# Fitting a helical minibinder to a DUF4259 protein

A phenylalanine sat in a target loop, right beside a glutamate, offering an aromatic surface in a site rich in acidic side chains. The target was a DUF4259 domain-containing protein from Sphingomonadales, possibly just one domain of it, and the binder was an 83-residue helical miniprotein. All structures and binding effects described here were computed, not measured.

Target sequence: MADIWIQGSFAFRCTAAECALIEEVANAGYALANDDAPDPPSAALLAAFPPDDANARWSGFREAFNDPEFPTIGADFIAETCPDDPSARIVCFASMDDFDAAAIAVVIQRCCPETLAKGPIGFEWAMTCSKPRIGEFGGGWCAIFADRIEIDATNEALSRALAGDGN

Starting binder: FSELQLAKAFVRRYKRLVIVLSQKLEKLFKRLEEVRNSAEGTEEEEEDVLSSISRFRGYFQDSVKNKARSIRYLEQVEEELRQ

Predicted complex (target, then binder):
């Protein structure tokens, strides 16, 4: 039987407040997926994911994800303190099987505006298969800017090249 | 980040996913029964619940596939730490 894996791992430096907000996002996503009442969202979370209806405080958060009923980050998340700067964290997103580039990118963009003001954050991923299946190998990259997210994948780039749309 | 830190993060998320997905599926099966047994239940409502069950079963199956690999990964990390 063949398995398909989406794999990625990257780290970057952010503020302690940005790190705490990512942790809040992750915890809220699991509660919302199970239709539990999560803790009331922080002011920072509401600012990052503004609701489109004051009566549906989580509407902006849910709609940021591909499946609003399963608004979870598709990666393991780790954070470390920085010995020389108590206001900083080094954070890592990693997965060997279900790495979700689009979800990770939107979470970073919405949670890390101070870090992104200093420069973009980028990462790559791979798609592999346990058997030599046609169309199950590839990868891509993502660049996160304060005002946009750029994503491209090898299958999309190849399709453009084969169609003659390769400018 | 060390391999032990990555292994702990993986186990933490995996445990959370399995619990959440199991509980969600139980709620969805109960909701399906309620819709089917209610005089007020509609075909559209039943189809919505079935669609949710299909998606969340898929998420759960993906989590189960990762369990055997997780166990082997953790055994390897433990062995390396003993060395």
């Amino acid at each position: 039987m063949a398995d398909i894996w989406i794999q990625g791992s990257f780290a970057f430096r952010c503020t302690a407040a940005e790190c705490a907000l990512i942790e809040e996002v992750a915890n809220a996503g699991y509660a919302l997926a199970n239709d539990d009442a999560p803790d009331p969202p922080s002011a920072a979370l509401l600012a990052a994911f503004p609701p489109d209806d004051a009566n549906a405080r989580w509407s902006g958060f849910r709609e940021a994800f591909n499946d609003p009923e399963f608004p979870t980050i598709g990666a393991d998340f780790i954070a470390e303190t920085c010995p020389d700067d108590p206001s900083a964290r080094i954070v890592c997103f990693a997965s060997m099987d279900d790495f979700d580039a689009a979800a990770i990118a939107v979470v970073i963009q919405r949670c890390c505006p101070e870090t992104l003001a200093k420069g973009p954050i980028g990462f790559e991923w791979a798609m592999t298969c346990s058997k030599p299946r046609i169309g199950e190998f590839g990868g891509g990259w993502c660049a996160i800017f304060a005002d946009r997210i750029e994503i491209d994948a090898t299958n999309e780039a190849l399709s453009r090249a084969l169609a003659g749309d390769g400018n | 980040f060390s391999e032990l830190q990555l292994a702990k993060a993986f186990v933490r998320r995996y445990k959370r996913l399995v619990i959440v997905l199991s509980q969600k599926l139980e709620k969805l099966f109960k909701r399906l029964e309620e819709v089917r047994n209610s005089a007020e239940g509609t075909e559209e409502e039943e189809e919505d619940v079935l669609s949710s069950i299909s998606r969340f079963r898929g998420y759960f199956q993906d989590s189960v596939k990762n369990k055997a690999r997780s166990i082997r990964y953790l055994e390897q990390v433990e062995e390396e730490l003993r060395q």

The binder's first helix ran past target Ile78, Asp76, Tyr30 and Asn34. Its second faced that phenylalanine, Phe70, along with target Asp67, Glu69 and Asp97. Each candidate made substitutions in the working design, the best binder up to that point, and was judged against it.

## 1. Phe1His, Val20Thr, Asn66His and Arg69Gln

Together, these substitutions were predicted to be very harmful. Binder Phe1 had nestled among target residues including Ile78, Ile90 and Val91, while Val20, Asn66 and Arg69 had met target Tyr30, Asp97 and Trp5, respectively. The candidate had no reliable binding pose. Making hydrophobic contacts more polar may have contributed, but no single change could be blamed.

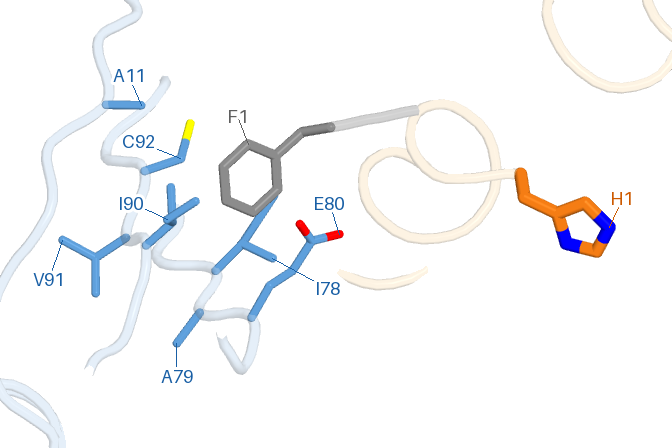
Phe1His overlaid on the earlier pose near target Ile78, Ile90 and Val91, with the old side chain gray, the new one orange and target residues blue. Dashes in these pictures mark polar contacts in a single prediction; some don't hold up in repeat predictions, and the text doesn't count them.

## 2. Lys27Ile and Arg69His

This pair was predicted to be harmless, but offered no gain and was not kept. Binder Lys27 had hydrogen-bonded to the target's Asn34 backbone and paired with its Asp36, whereas isoleucine only grazed Asn34. Binder His69 lost the packing against target Trp5. New contacts, including salt bridges from binder Lys67 to target Asp97 and Asp98, may have compensated.

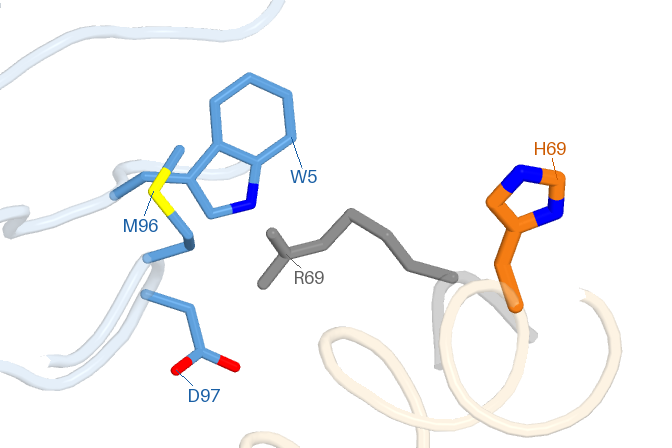
Arg69His with target Trp5, Met96 and Asp97.

## 3. Leu21Asp and Arg55Tyr

These changes were expected to reduce affinity sharply. Binder Leu21 had rested on target Phe70, and Arg55 had formed salt bridges with target Asp67 and Glu69. The candidate could not be placed with confidence. Adding a negative charge while removing a positive one plausibly suited this acidic loop poorly.

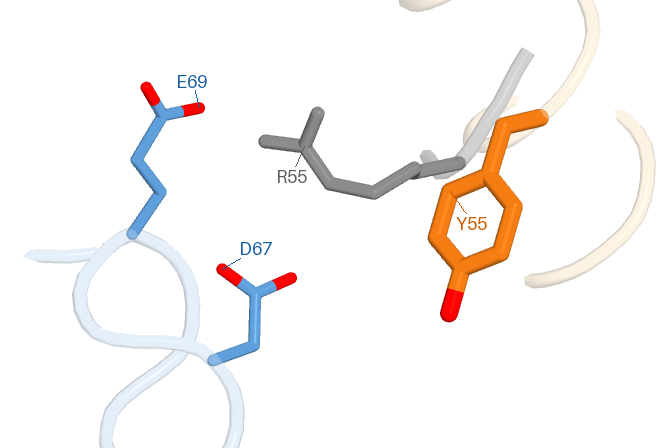
Arg55Tyr overlaid on the earlier pose beside target Asp67 and Glu69.

## 4. Arg13Gln and Arg69Ser

The prediction for this candidate was strongly harmful. Binder Arg13 had hydrogen-bonded to the target's Ala75 backbone and paired with its Asp76 and Asp98. Neutral glutamine cannot form salt bridges, and no dependable pose emerged. Since binder position 69 had already given up its contact with target Trp5 without apparent cost, Arg13Gln was the likelier cause, though it was not tested alone.

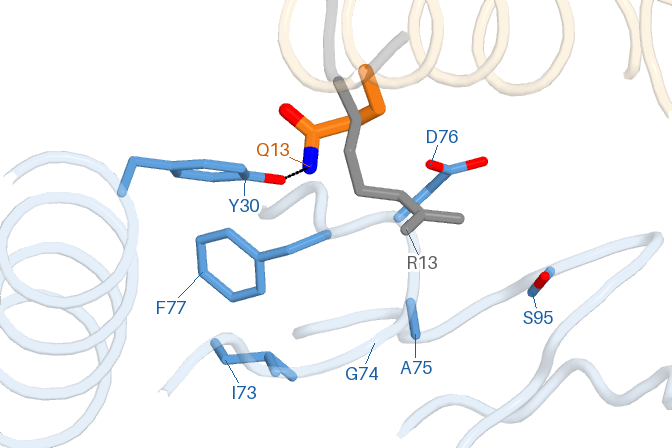
Arg13Gln with target Tyr30, Ala75 and Asp76.

## 5. Ala9Asn, Arg55His, Phe56Val and Arg69Glu

A large reduction in affinity was expected from this set. Binder Ala9 had touched target Ile78, and Phe56 had lain against target Glu69 and Phe70. The new interface was too uncertain to read. Losing an aromatic ring and both arginines, while adding a carboxylate, probably weakened packing and charge complementarity together.

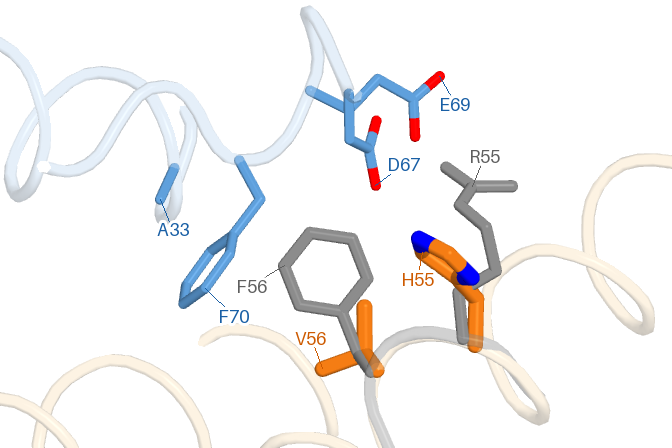
Arg55His and Phe56Val overlaid on the earlier pose near target Asp67, Glu69 and Phe70.

## 6. Leu21Pro

This substitution alone was predicted to be very harmful. Leucine had packed against target Phe70, and the proline variant had no trustworthy pose. Proline lacks the backbone NH needed for helical hydrogen bonding, so distortion of the first helix may have mattered as much as the lost contact.

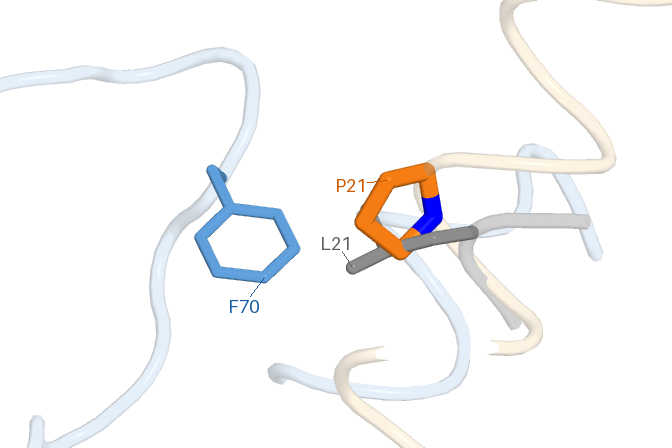
Leu21Pro beside target Phe70.

## 7. Glu43Lys and Ser52Arg

This pair was predicted to be helpful, and the candidate became the working design. Binder Ser52 had hydrogen-bonded to target Glu69; arginine instead packed against it and formed a salt bridge. Binder position 43 made no lasting target contact before or after. The new ion pair was the most visible explanation, although the charge reversal at 43 could also have favored an acidic partner from a distance.

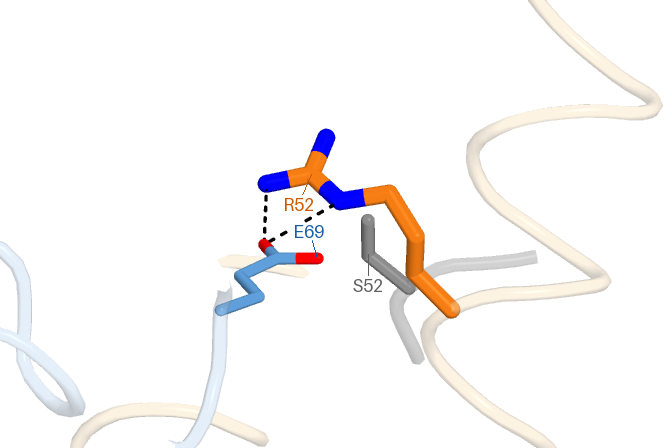
Ser52Arg beside target Glu69.

## 8. Lys24Arg

Expected affinity was essentially unchanged, so lysine stayed. It had formed salt bridges with target Asp35 and Glu69. Arginine traded these for packing on target Asn34 and Asp35 and a hydrogen bond to the Ala33 backbone. With contacts also shifting elsewhere, gains and losses apparently balanced.

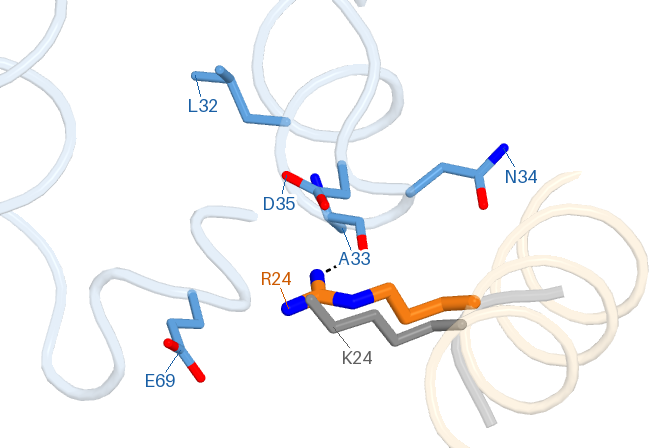
Lys24Arg with target Ala33, Asn34, Asp35 and Glu69.

## 9. Lys24Arg, Arg52Gln, Arg55Asn and Lys67Pro

This combination was expected to reduce affinity greatly. Binder Arg52 had paired with target Glu69, Arg55 with target Asp67 and Glu69, and Lys67 with target Asp97 and Asp98. No convincing complex was obtained. Lys24Arg had been harmless alone, which pointed to the lost charges, the proline in the second helix, or both.

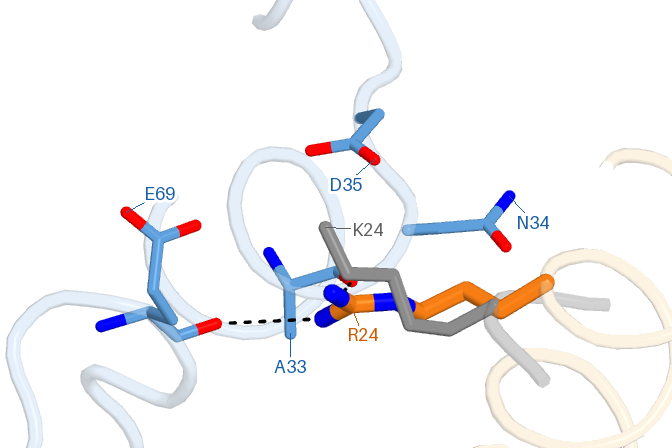
Lys24Arg near target Ala33, Asn34, Asp35 and Glu69.

## 10. Arg16Leu, Leu21Gly, Lys24Asp and Lys67Asn

These substitutions were predicted to be severely harmful. Binder Arg16 had hydrogen-bonded to target Asn27 and leaned on target Tyr30, and a leucine side chain cannot make that bond. The pose was unresolved, but chemistry suggested further costs: glycine removed the side chain facing target Phe70, and aspartate put negative charge where lysine had met target Asp35 and Glu69.

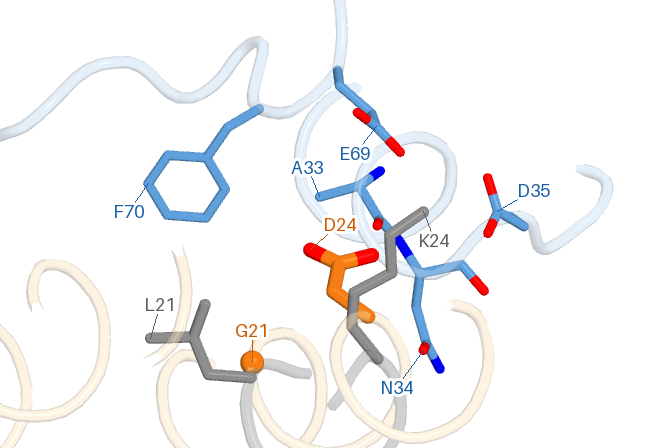
Lys24Asp and Leu21Gly overlaid on the earlier pose near target Asp35, Glu69 and Phe70.

## 11. Ala9Lys and Lys65Glu

Affinity was expected to fall steeply with this pair. Binder Ala9 had sat against target Ile78, while Lys65 had no stable target partner. Lysine may have fitted poorly beside the isoleucine, or glutamate may have been repelled by the acidic target. Without a reliable pose, the contacts could not settle the matter.

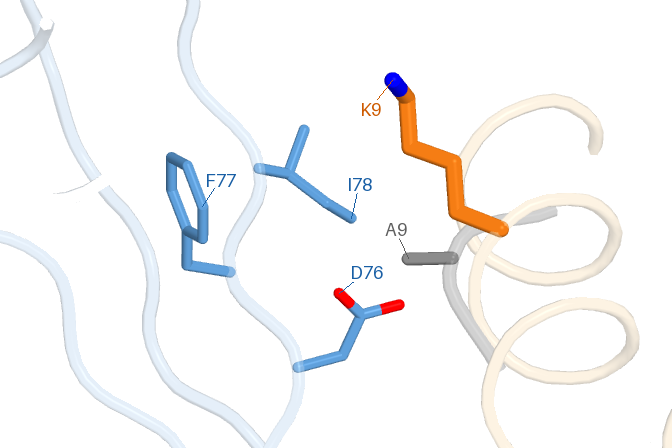
Ala9Lys with target Asp76, Phe77 and Ile78.

## 12. Tyr14Lys

This substitution was expected to enhance affinity and was carried forward. Tyrosine had made no persistent target contact, whereas lysine formed salt bridges with target Asp97 and Asp98. Elsewhere, binder Phe10 gained packing on target Met96 and Leu17 on target Phe70, while binder Val20 lost some of its own. The benefit belonged to this one change, probably through its added charge near the acidic loop.

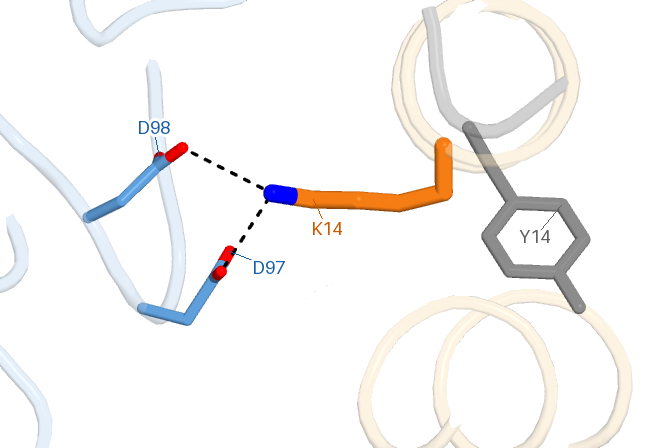
Tyr14Lys with target Asp97 and Asp98.

## 13. Ala9His

Histidine here was predicted to be harmless but no better, and was not adopted. Alanine by now packed on target Asp76. Histidine kept that contact, added a hydrogen bond and reached target Ile78, while binder Gln5 lost its hydrogen bond to target Glu80. Size alone therefore seemed unlikely to explain the earlier results involving position 9.

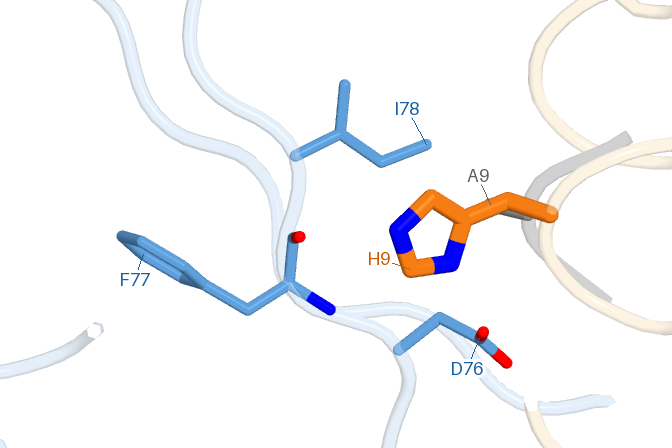
Ala9His with target Asp76, Phe77 and Ile78.

## 14. Lys14His, Lys24Arg, Ser63Ala and Ile71Thr

Predicted to be helpful as a group, all four entered the working design. Binder His14 only brushed target Asp97 and Asp98, giving up lysine's salt bridges, though binder Arg69 now paired with Asp97. Binder Arg24 kept the salt bridge to target Glu69, bonded to the target's Ala33 backbone and packed on its Asn34 and Asp35. Binder positions 63 and 71 had no steady target partners. The contacts did not clearly explain the gain, especially as Lys24Arg alone had been neutral.

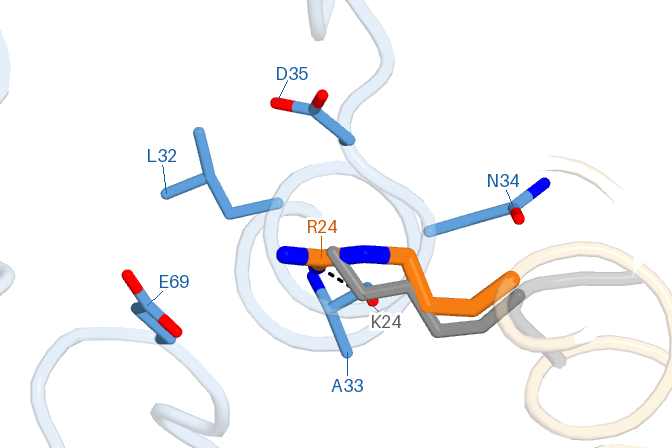
Lys24Arg among target Ala33, Asn34, Asp35 and Glu69.

## 15. Arg13Lys, Val20Ser, Lys65Leu and Asn66Arg

This candidate was expected to reduce affinity substantially. Binder Lys13 still paired with target Asp98, but lost arginine's salt bridge to Asp76 and hydrogen bond to the Ala75 backbone. Binder Ser20 exchanged packing on target Tyr30, Ala33 and Asn34 for a hydrogen bond to the Tyr30 backbone. Leucine removed the salt bridge that binder Lys65 had by then formed with target Asp3. New ion pairs from binder Arg66 to target Asp97 and Asp98 apparently could not offset these losses.

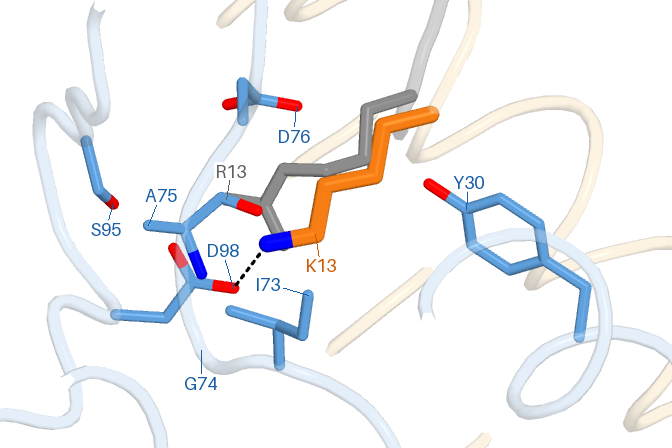
Arg13Lys with target Tyr30, Ala75, Asp76 and Asp98.

## The final design

Candidate 14 was the best overall, with a confidently modelled interface and far better predicted binding than the start. It carried Tyr14His, Lys24Arg, Glu43Lys, Ser52Arg, Ser63Ala and Ile71Thr.

Final binder: FSELQLAKAFVRRHKRLVIVLSQRLEKLFKRLEEVRNSAEGTKEEEEDVLSRISRFRGYFQDAVKNKARSTRYLEQVEEELRQ

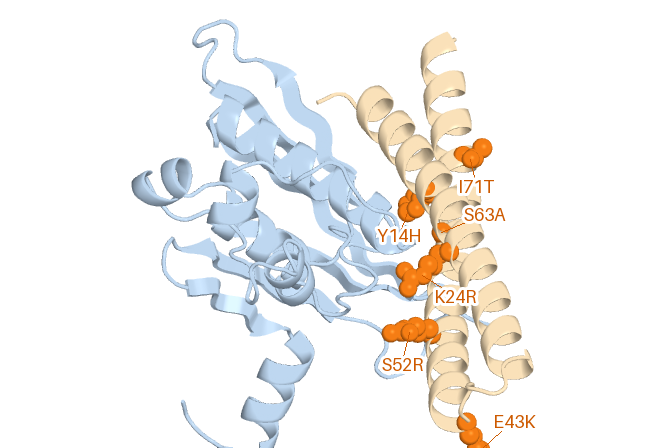
The final complex, with the target pale blue, the binder pale orange and side chains that differ from the start as orange spheres.

## What this target wants from a binder

The predictions favored positive side chains facing the target's carboxylates: binder Arg13 at target Asp76 and Asp98, and binder Arg52 and Arg55 at the loop bearing Asp67 and Glu69. Arginine seemed preferable at 13, where it also bonded to the target backbone. Binder position 24 accepted lysine or arginine. At 14, lysine beat tyrosine, and histidine served alongside other changes.

The favored designs also kept hydrophobic packing, with binder Phe1 against target Ile78 and Ile90, binder Leu17 and Val20 against target Tyr30, and binder Leu21, Phe56 and Tyr59 around target Phe70. Binder positions 9, 27 and 69 showed some tolerance.

The predictions argued against proline within the helices, new acidic residues, removal of the central arginines, and smaller or more polar side chains at the packing positions. Of those changes, only Leu21Pro was tested alone, so the other cautions rested on combined substitutions.